The surface this nanobody covers runs from a helix, across neighboring loops, to a stretch of beta strand on a DUF5615 domain-containing protein. It mixes greasy side chains with lysines and a histidine. Everything that follows is computed: both the structures and the outcomes come from prediction, and none comes from an experiment.

Here is the target: MELILDECIAESTRLVLKEAGFKIVNVEDILNSGIEDEKIFEYSANQKIPIITHDRGFGILYHFSKIKPPTIIILQVLSPHPEATNKLLIKFLTHFDLDKPQNYDKLIIISKTNIRIRSK

And here is the starting nanobody: EVKLVESGGGLVQPGGSLRLSCAASGSIEDFIIMGWYRQTPGKQRDLVADILSDGYTIYGDSVKGRFTISRDNTKNTVYLQMNSLKPEDTAVYYCYGLDENIKNYWGQGTQVTVSS

Here is the predicted structure of the unmutated complex.
């Protein structure tokens, strides 16, 4: 299962996702430097590869874009300590199968102590 | 420490209905996930249904459309309404909770048997 991670995602978060068996797609390998959130969003939607990000701007894209959105996971971490959010992210992914078609188009917001899921 | 106690299990004919209840000994308001799992002998526990604190629900493929999970935080209780029951729904059903500290909670289980 492939995941697109924003450049700002902590290295510890990248590591726990790799250890859980996910393949990380680096945005700079796909697109040129100066990459805009809209281009990342469109690539993710076209390839059906979920995005994990800290950027709330993807929530705006999810709700207001005219294309069918991809699944987007927004991590609300209190910098610099992502450990609790990492634990909850990994636990949630054992309950929520990103590979199932009904799960391709969700907005998921994960904080230290909460998970919220929205559909467009 | 919160304890989870299931009730409502029993014997029912195919096509019948049952409602399971899971009573918590304390507040479940801050639980991130409440849910129901089931297990047949020799197998791992399978997801039946999850309900998140915001009301979002997740169902196992084999029960979607037939089962409904609900959550009443004021009564500290989670319900599983099971309709159109089939023999393959026969299992021990466990209440599950995940608190804000990412600690798992399991009930003792209640037997559901679907047989003519």
């Amino acid at each position: 299962m492939e995941l697109i991670l924003d450049e700002c995602i902590a290295e510890s978060t990248r590591l726990v996702l790799k250890e859980a068996g996910f393949k990380i797609v680096n945005v700079e390998d796909i697109l040129n430097s100066g990459i805009e959130d809209e281009k990342i969003f469109e690539y993710s939607a076209n390839q059906k590869i979920p995005i994990i990000t800290h950027d709330r701007g993807f929530g705006i894209l999810y709700h207001f874009s005219k294309i069918k959105p991809p699944t987007i996971i927004i991590l609300q971490v209190l910098s610099p300590h992502p450990e609790a959010t990492n634990k909850l992210l990994i636990k949630f992914l054992t309950h929520f199968d990103l590979d199932k078609p009904q799960n391709y188009d969700k907005l998921i917001i994960i904080s230290k102590t909460n998970i919220r899921i929205r559909s467009k | 420490e919160v304890k989870l106690v299931e009730s409502g299990g029993g014997l029912v004919q195919p096509g019948g209905s049952l409602r399971l209840s899971c009573a918590a000994s304390g507040s479940i308001e801050d639980f991130i996930i409440m849910g129901w799992y089931r297990q047949t002998p020799g197998k791992q526990r399978d997801l039946v249904a999850d309900i998140l604190s915001d009301g979002y629900t997740i169902y196992g493929d084999s029960v979607k459309g037939r089962f409904t999970i609900s959550r009443d935080n004021t009564k500290n209780t989670v319900y599983l309404q099971m309709n159109s029951l089939k023999p393959e729904d026969t299992a021990v059903y466990y209440c599950y909770g995940l608190d804000e500290n990412i600690k798992n909670y399991w009930g003792q289980g209640t037997q559901v048997t679907v047989s003519s």

We number straight along each chain, without an antibody numbering scheme. On the target, the helix presents K87, L88, K91 and H95, the loops contribute F96, K100 and T113, and the strand carries N114 through I117. Mutations are always in the binder. Each round modifies the best design so far, the incumbent, and is compared with it.

We begin with L52E and S53A in CDR2, together with N104R in CDR3. Predicted affinity falls sharply, and the complex can no longer be placed with confidence. In the incumbent, binder L52 rests against target I115 and I117, S53 hydrogen-bonds to target N114, and N104 to target K91. The mutations would put a negative charge against hydrophobic side chains, remove a hydroxyl, and bring a positive charge up to a lysine. Any of these could be costly, and we cannot separate them.

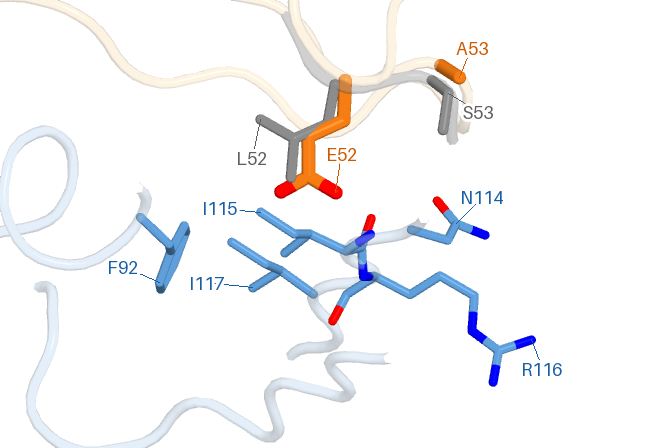
L52E and S53A near target N114, I115 and I117, overlaid on the earlier pose, with old side chains gray, new ones orange and target residues blue. The close-ups each come from a single predicted structure, whose polar contacts are dashed; the text counts only contacts that most of the models share.

Next come I32L, Y96F and L98V. The modelled interaction gets much weaker, with no dependable binding geometry. Binder I32, in CDR1, normally nestles among target L88, T113 and I115, while in CDR3, Y96 lies against target H95 and L98 against target K91. These substitutions look mild: a shifted branch, a lost hydroxyl, a shorter chain. Their joint effect suggests that keeping a residue hydrophobic is not enough here.

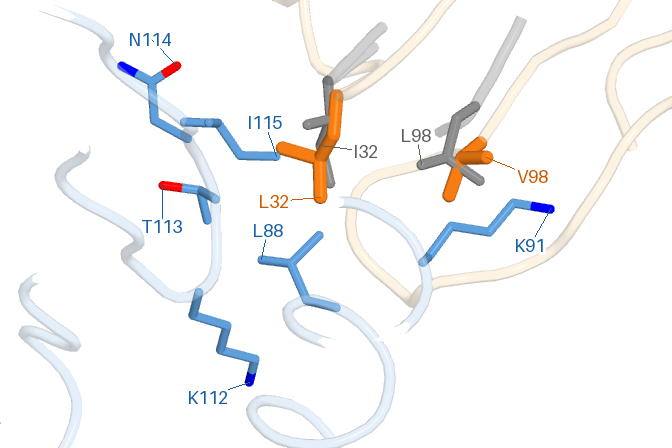
I32L and L98V, with target L88, K91, T113 and I115.

Now S53N, on its own, leaves predicted affinity about where it was. The binder's serine hydrogen-bonds to target N114, whereas the asparagine only grazes it. That bond seems to contribute little, and we keep the incumbent.

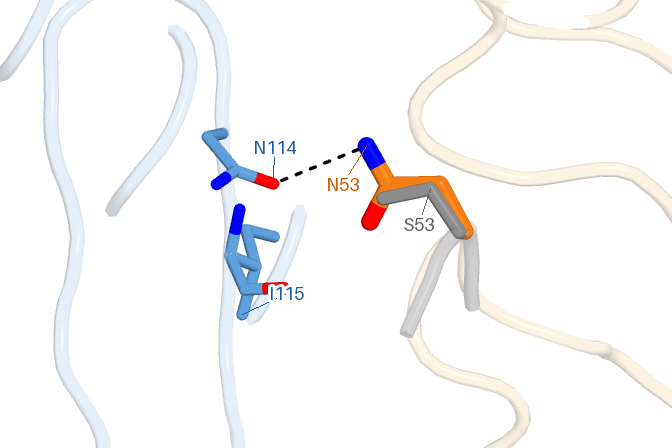
S53N beside target N114 and I115.

With E100T, in CDR3, the prediction comes out level. Glutamate and threonine both lean on target T113, so this contact apparently needs neither the charge nor the length of glutamate. The mutation is not carried forward from this round.

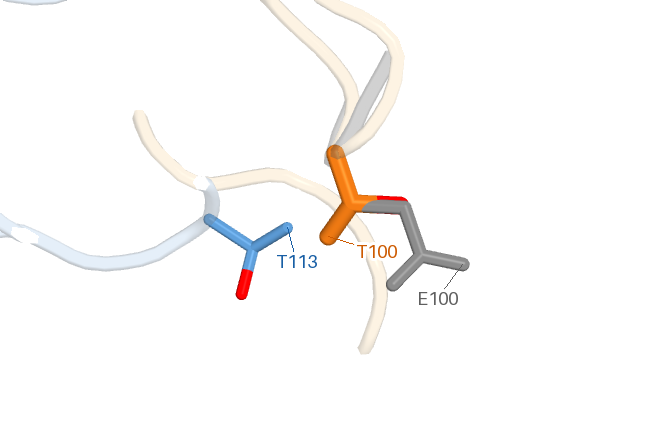
E100T next to target T113.

The next round combines I33L, Y56L and I102Y, and comes out far behind in the prediction, without a trustworthy pose. In the incumbent, I33 of CDR1 touches target H95, Y56 of CDR2 covers target I117, and I102 of CDR3 sits against target K87 and L88. Reshaping the first, removing the ring from the second and enlarging the third could each disturb the fit.

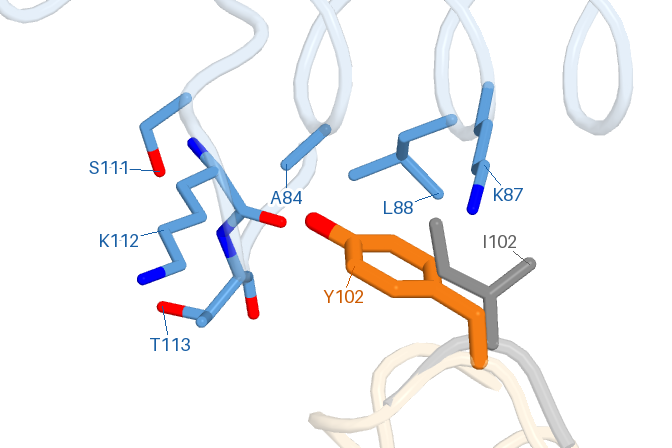
I102Y overlaid on the earlier pose, near target K87, L88 and T113.

Y96R, a single mutation, is computed to be strongly unfavorable, and the binder's placement becomes uncertain. Tyrosine offers target H95 a broad aromatic face. Arginine is flexible and positively charged, and it would sit close to target K91 as well. Losing the ring is a plausible cause, perhaps compounded by repulsion.

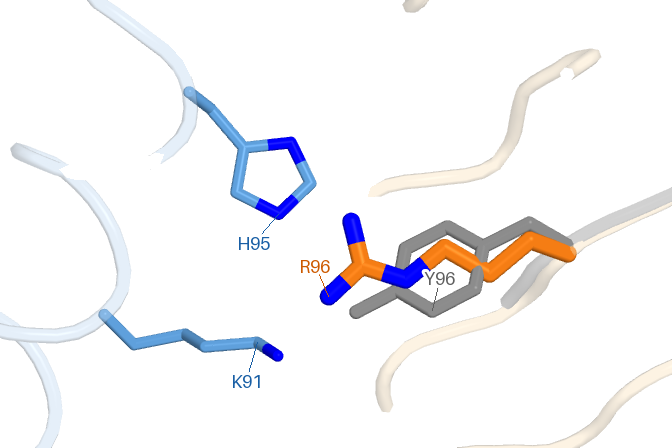
Y96R overlaid on the earlier pose, with target K91 and H95.

Take D54S, I102L and N104S together, and predicted affinity drops steeply, with no clear pose to inspect. Binder D54, in CDR2, had hydrogen-bonded to the backbone of target I117 and formed a salt bridge with target R118. Serine lacks the charge for that bridge, and at binder position 104 it may be too short to reach target K91. Leucine also changes the shape presented to target K87 and L88. Which matters most remains open.

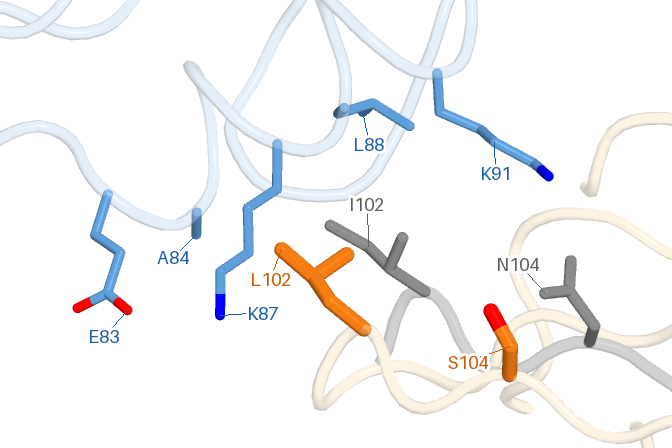
I102L and N104S, with target K87, L88 and K91.

For Y56Q, Y96A and L98V, the modelled interaction is far weaker, and the docking is again unreliable. The binder gives up the rings that meet target I117 and H95, and shortens the side chain that meets target K91. That is a lot of contact surface to lose at once, although no single mutation can be blamed.

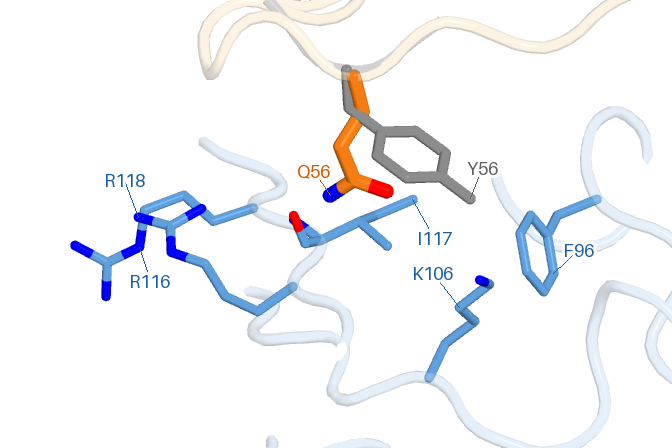
Y56Q overlaid on the earlier pose, near target F96, R116, I117 and R118.

Then I58L, in CDR2, comes out well behind in the prediction, with the complex too uncertain to interpret. Binder I58 sits against target F96. Leucine has the same atoms, but branches one carbon farther from the backbone. We might infer that the fit against the phenylalanine, or the binder's own strand, favors isoleucine's shape.

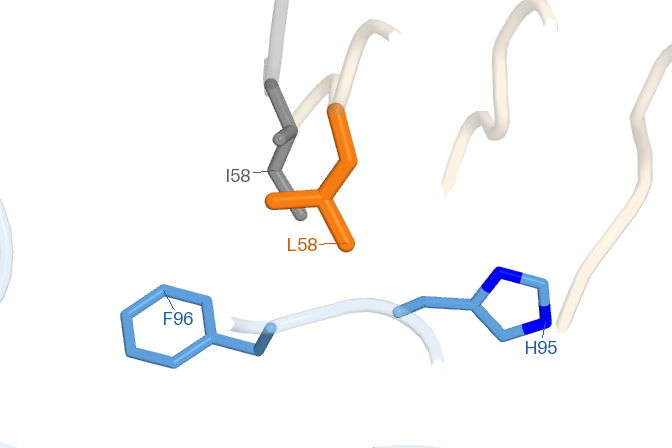
I58L beside target H95 and F96.

Now we combine E29F, E100T and I102V, and predicted affinity rises. Binder V102 keeps isoleucine's contacts with target K87 and L88 and also touches K91, so the smaller side chain may let CDR3 settle against the helix. T100 still meets target T113, and that mutation was neutral alone. Position 29, in CDR1, makes no lasting target contact as either glutamate or phenylalanine, though an indirect effect is possible. The credit belongs to the set, and all three mutations enter the new incumbent.

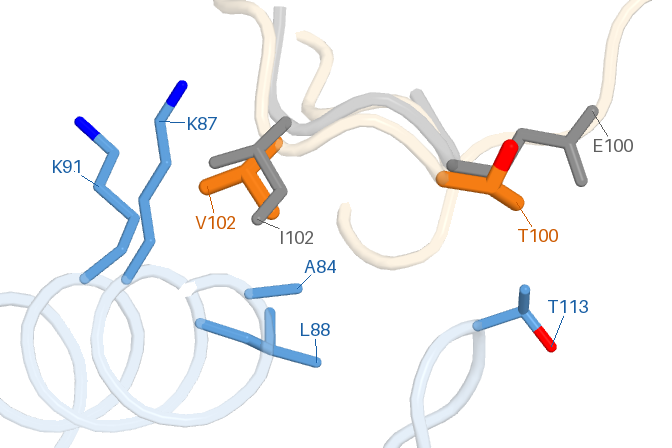
I102V and E100T, with target K87, L88, K91 and T113.

On that background, L98I makes the modelled interaction much weaker. The isoleucine still touches target K91, but the damage shows up nearby: binder I33 loses its contact with target H95, and the framework residue Y37 loses its hydrogen bond to the same histidine. Branching next to the backbone may shift how this face seats on the helix. A mutation can keep its own contact and still cost its neighbors theirs.

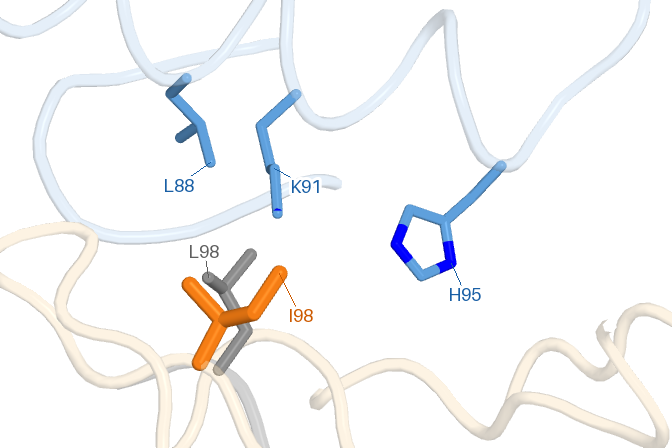
L98I among target L88, K91 and H95.

With Y96T, predicted affinity falls a long way, and no convincing pose emerges. In the current incumbent, binder Y96 both lies against target H95 and hydrogen-bonds to it. Threonine has a hydroxyl too, but on a much shorter side chain. Since arginine also fared badly here, the likely requirement is tyrosine's ring and reach.

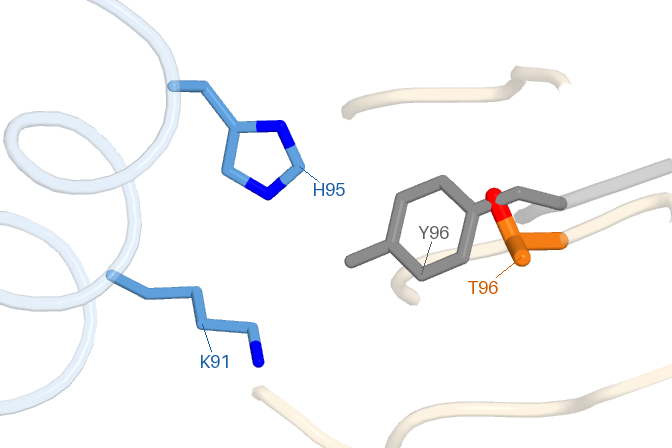
Y96T near target K91 and H95.

D50S, in CDR2, is computed to be roughly neutral. Serine preserves the hydrogen bond to target H95, while giving up aspartate's broader contact with it. Binder Y37, L47 and I58 now close against the histidine, and V102 loses touch with target K91. These shifts may offset one another, and the negative charge appears dispensable. The incumbent keeps D50.

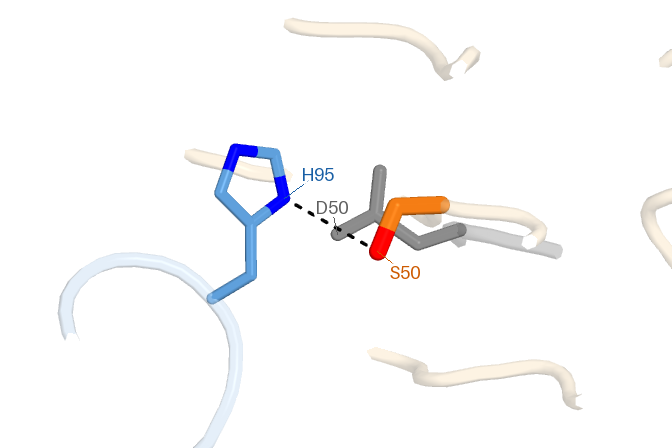
D50S next to target H95.

Next, I32L, D50N and D54E together are computed to be highly unfavorable. Binder L32 retains target T113 and I115, but trades L88 on the helix for N114 on the strand. N50 only brushes target H95, without aspartate's hydrogen bond. The longer E54 leaves the backbone of target I117, hydrogen-bonding to N114 and resting against N114 and R116 instead. The new contacts apparently fail to make up for the old ones, though we cannot divide the loss among the mutations.

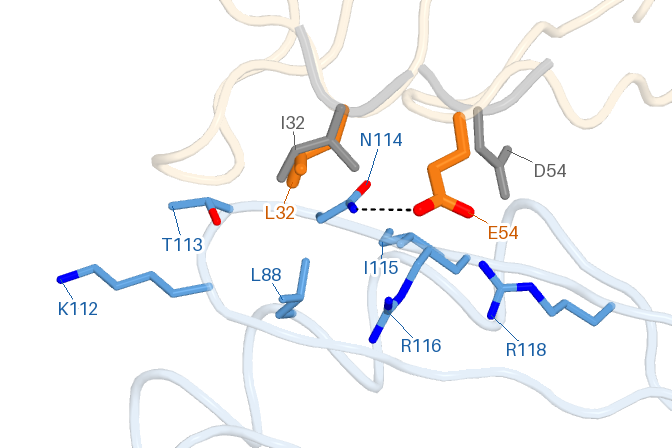
I32L and D54E, with target L88, T113, N114, I115, R116 and R118.

With N104D, the modelled interaction gets stronger. The binder's asparagine hydrogen-bonded to target K91, and aspartate turns that contact into a salt bridge. The two side chains are nearly the same size and shape, so the added charge is the likely explanation. Because this mutation stands alone, we can give it the credit, and D104 joins the incumbent.

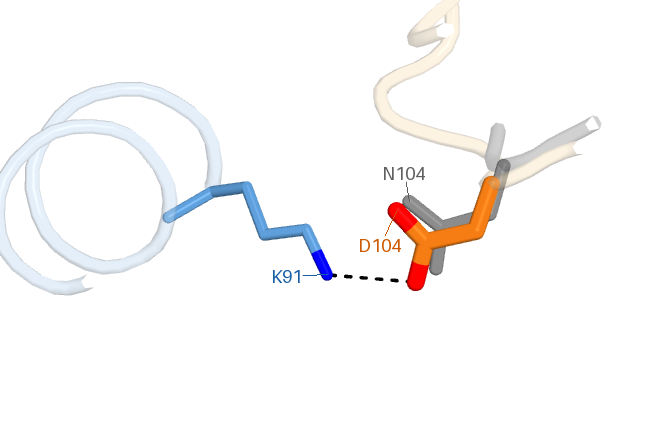
N104D facing target K91.

I33V comes out far behind in the prediction, and the binder no longer has a well-defined position. Binder I33 touches target H95, and valine is just one carbon shorter. That carbon may be needed to reach the histidine or to support the surrounding binder residues, but without a reliable structure we cannot tell.

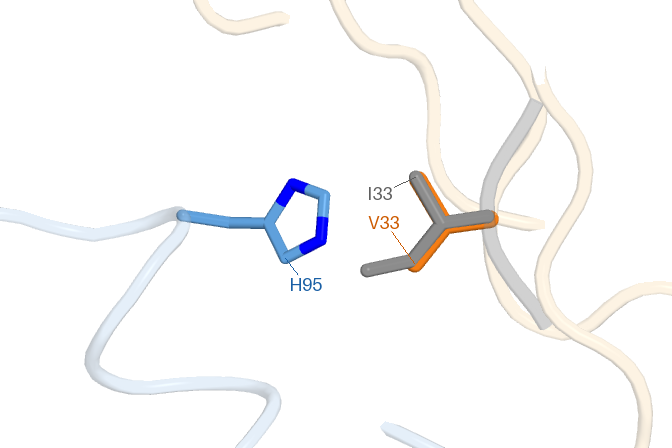
I33V beside target H95.

D104E produces no appreciable change in predicted affinity. Glutamate keeps the salt bridge to target K91 and also lies along the lysine's side chain. This fits the idea that charge matters more than exact length at this position. The incumbent keeps D104.

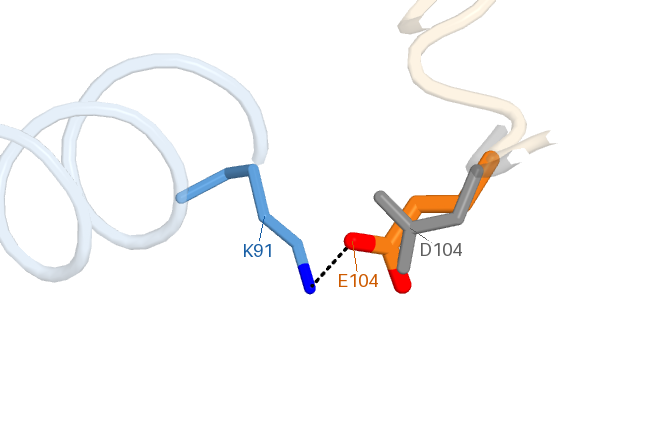
D104E facing target K91.

The best design overall therefore carries E29F, E100T, I102V and N104D. It comes out far ahead of the starting nanobody in the prediction, although its modelled interface is only moderately confident.

Here is its sequence: EVKLVESGGGLVQPGGSLRLSCAASGSIFDFIIMGWYRQTPGKQRDLVADILSDGYTIYGDSVKGRFTISRDNTKNTVYLQMNSLKPEDTAVYYCYGLDTNVKDYWGQGTQVTVSS

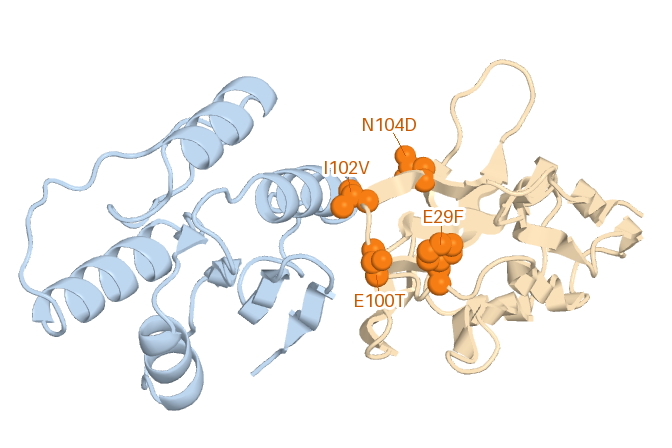
The whole final complex, with the target pale blue, the binder pale orange and the side chains that differ from the start shown as orange spheres.

So what does this target want from a binder? The predictions favor a close-fitting cradle around target H95, with isoleucine at binder position 33, tyrosines at 37 and 96, and a hydrogen-bonding partner at 50, where aspartate and serine both serve. Beside it, they favor leucine at 98 against target K91 and isoleucine at 58 against target F96. They also favor a negative charge at 104, either aspartate or glutamate, to pair with target K91.

Compact V102 suits the patch at target K87 and L88, though its benefit was never isolated. Toward the strand, the best design keeps I32, L52 and Y56 on the hydrophobic surface around target I115 and I117, with D54 bonded to the target backbone. Those residues were changed only in combinations, so their individual importance is less certain. The salt bridge from binder D61 to target K100 persists, but was never tested. Binder positions 53 and 100 tolerate the polar substitutions tried singly there.

What the predictions warn against is removing the ring at binder position 96, shortening 33, or treating leucine and isoleucine as interchangeable at 58 and 98. They favor preserving the exact shapes around the target's histidine and matching the charge of the lysine beside it.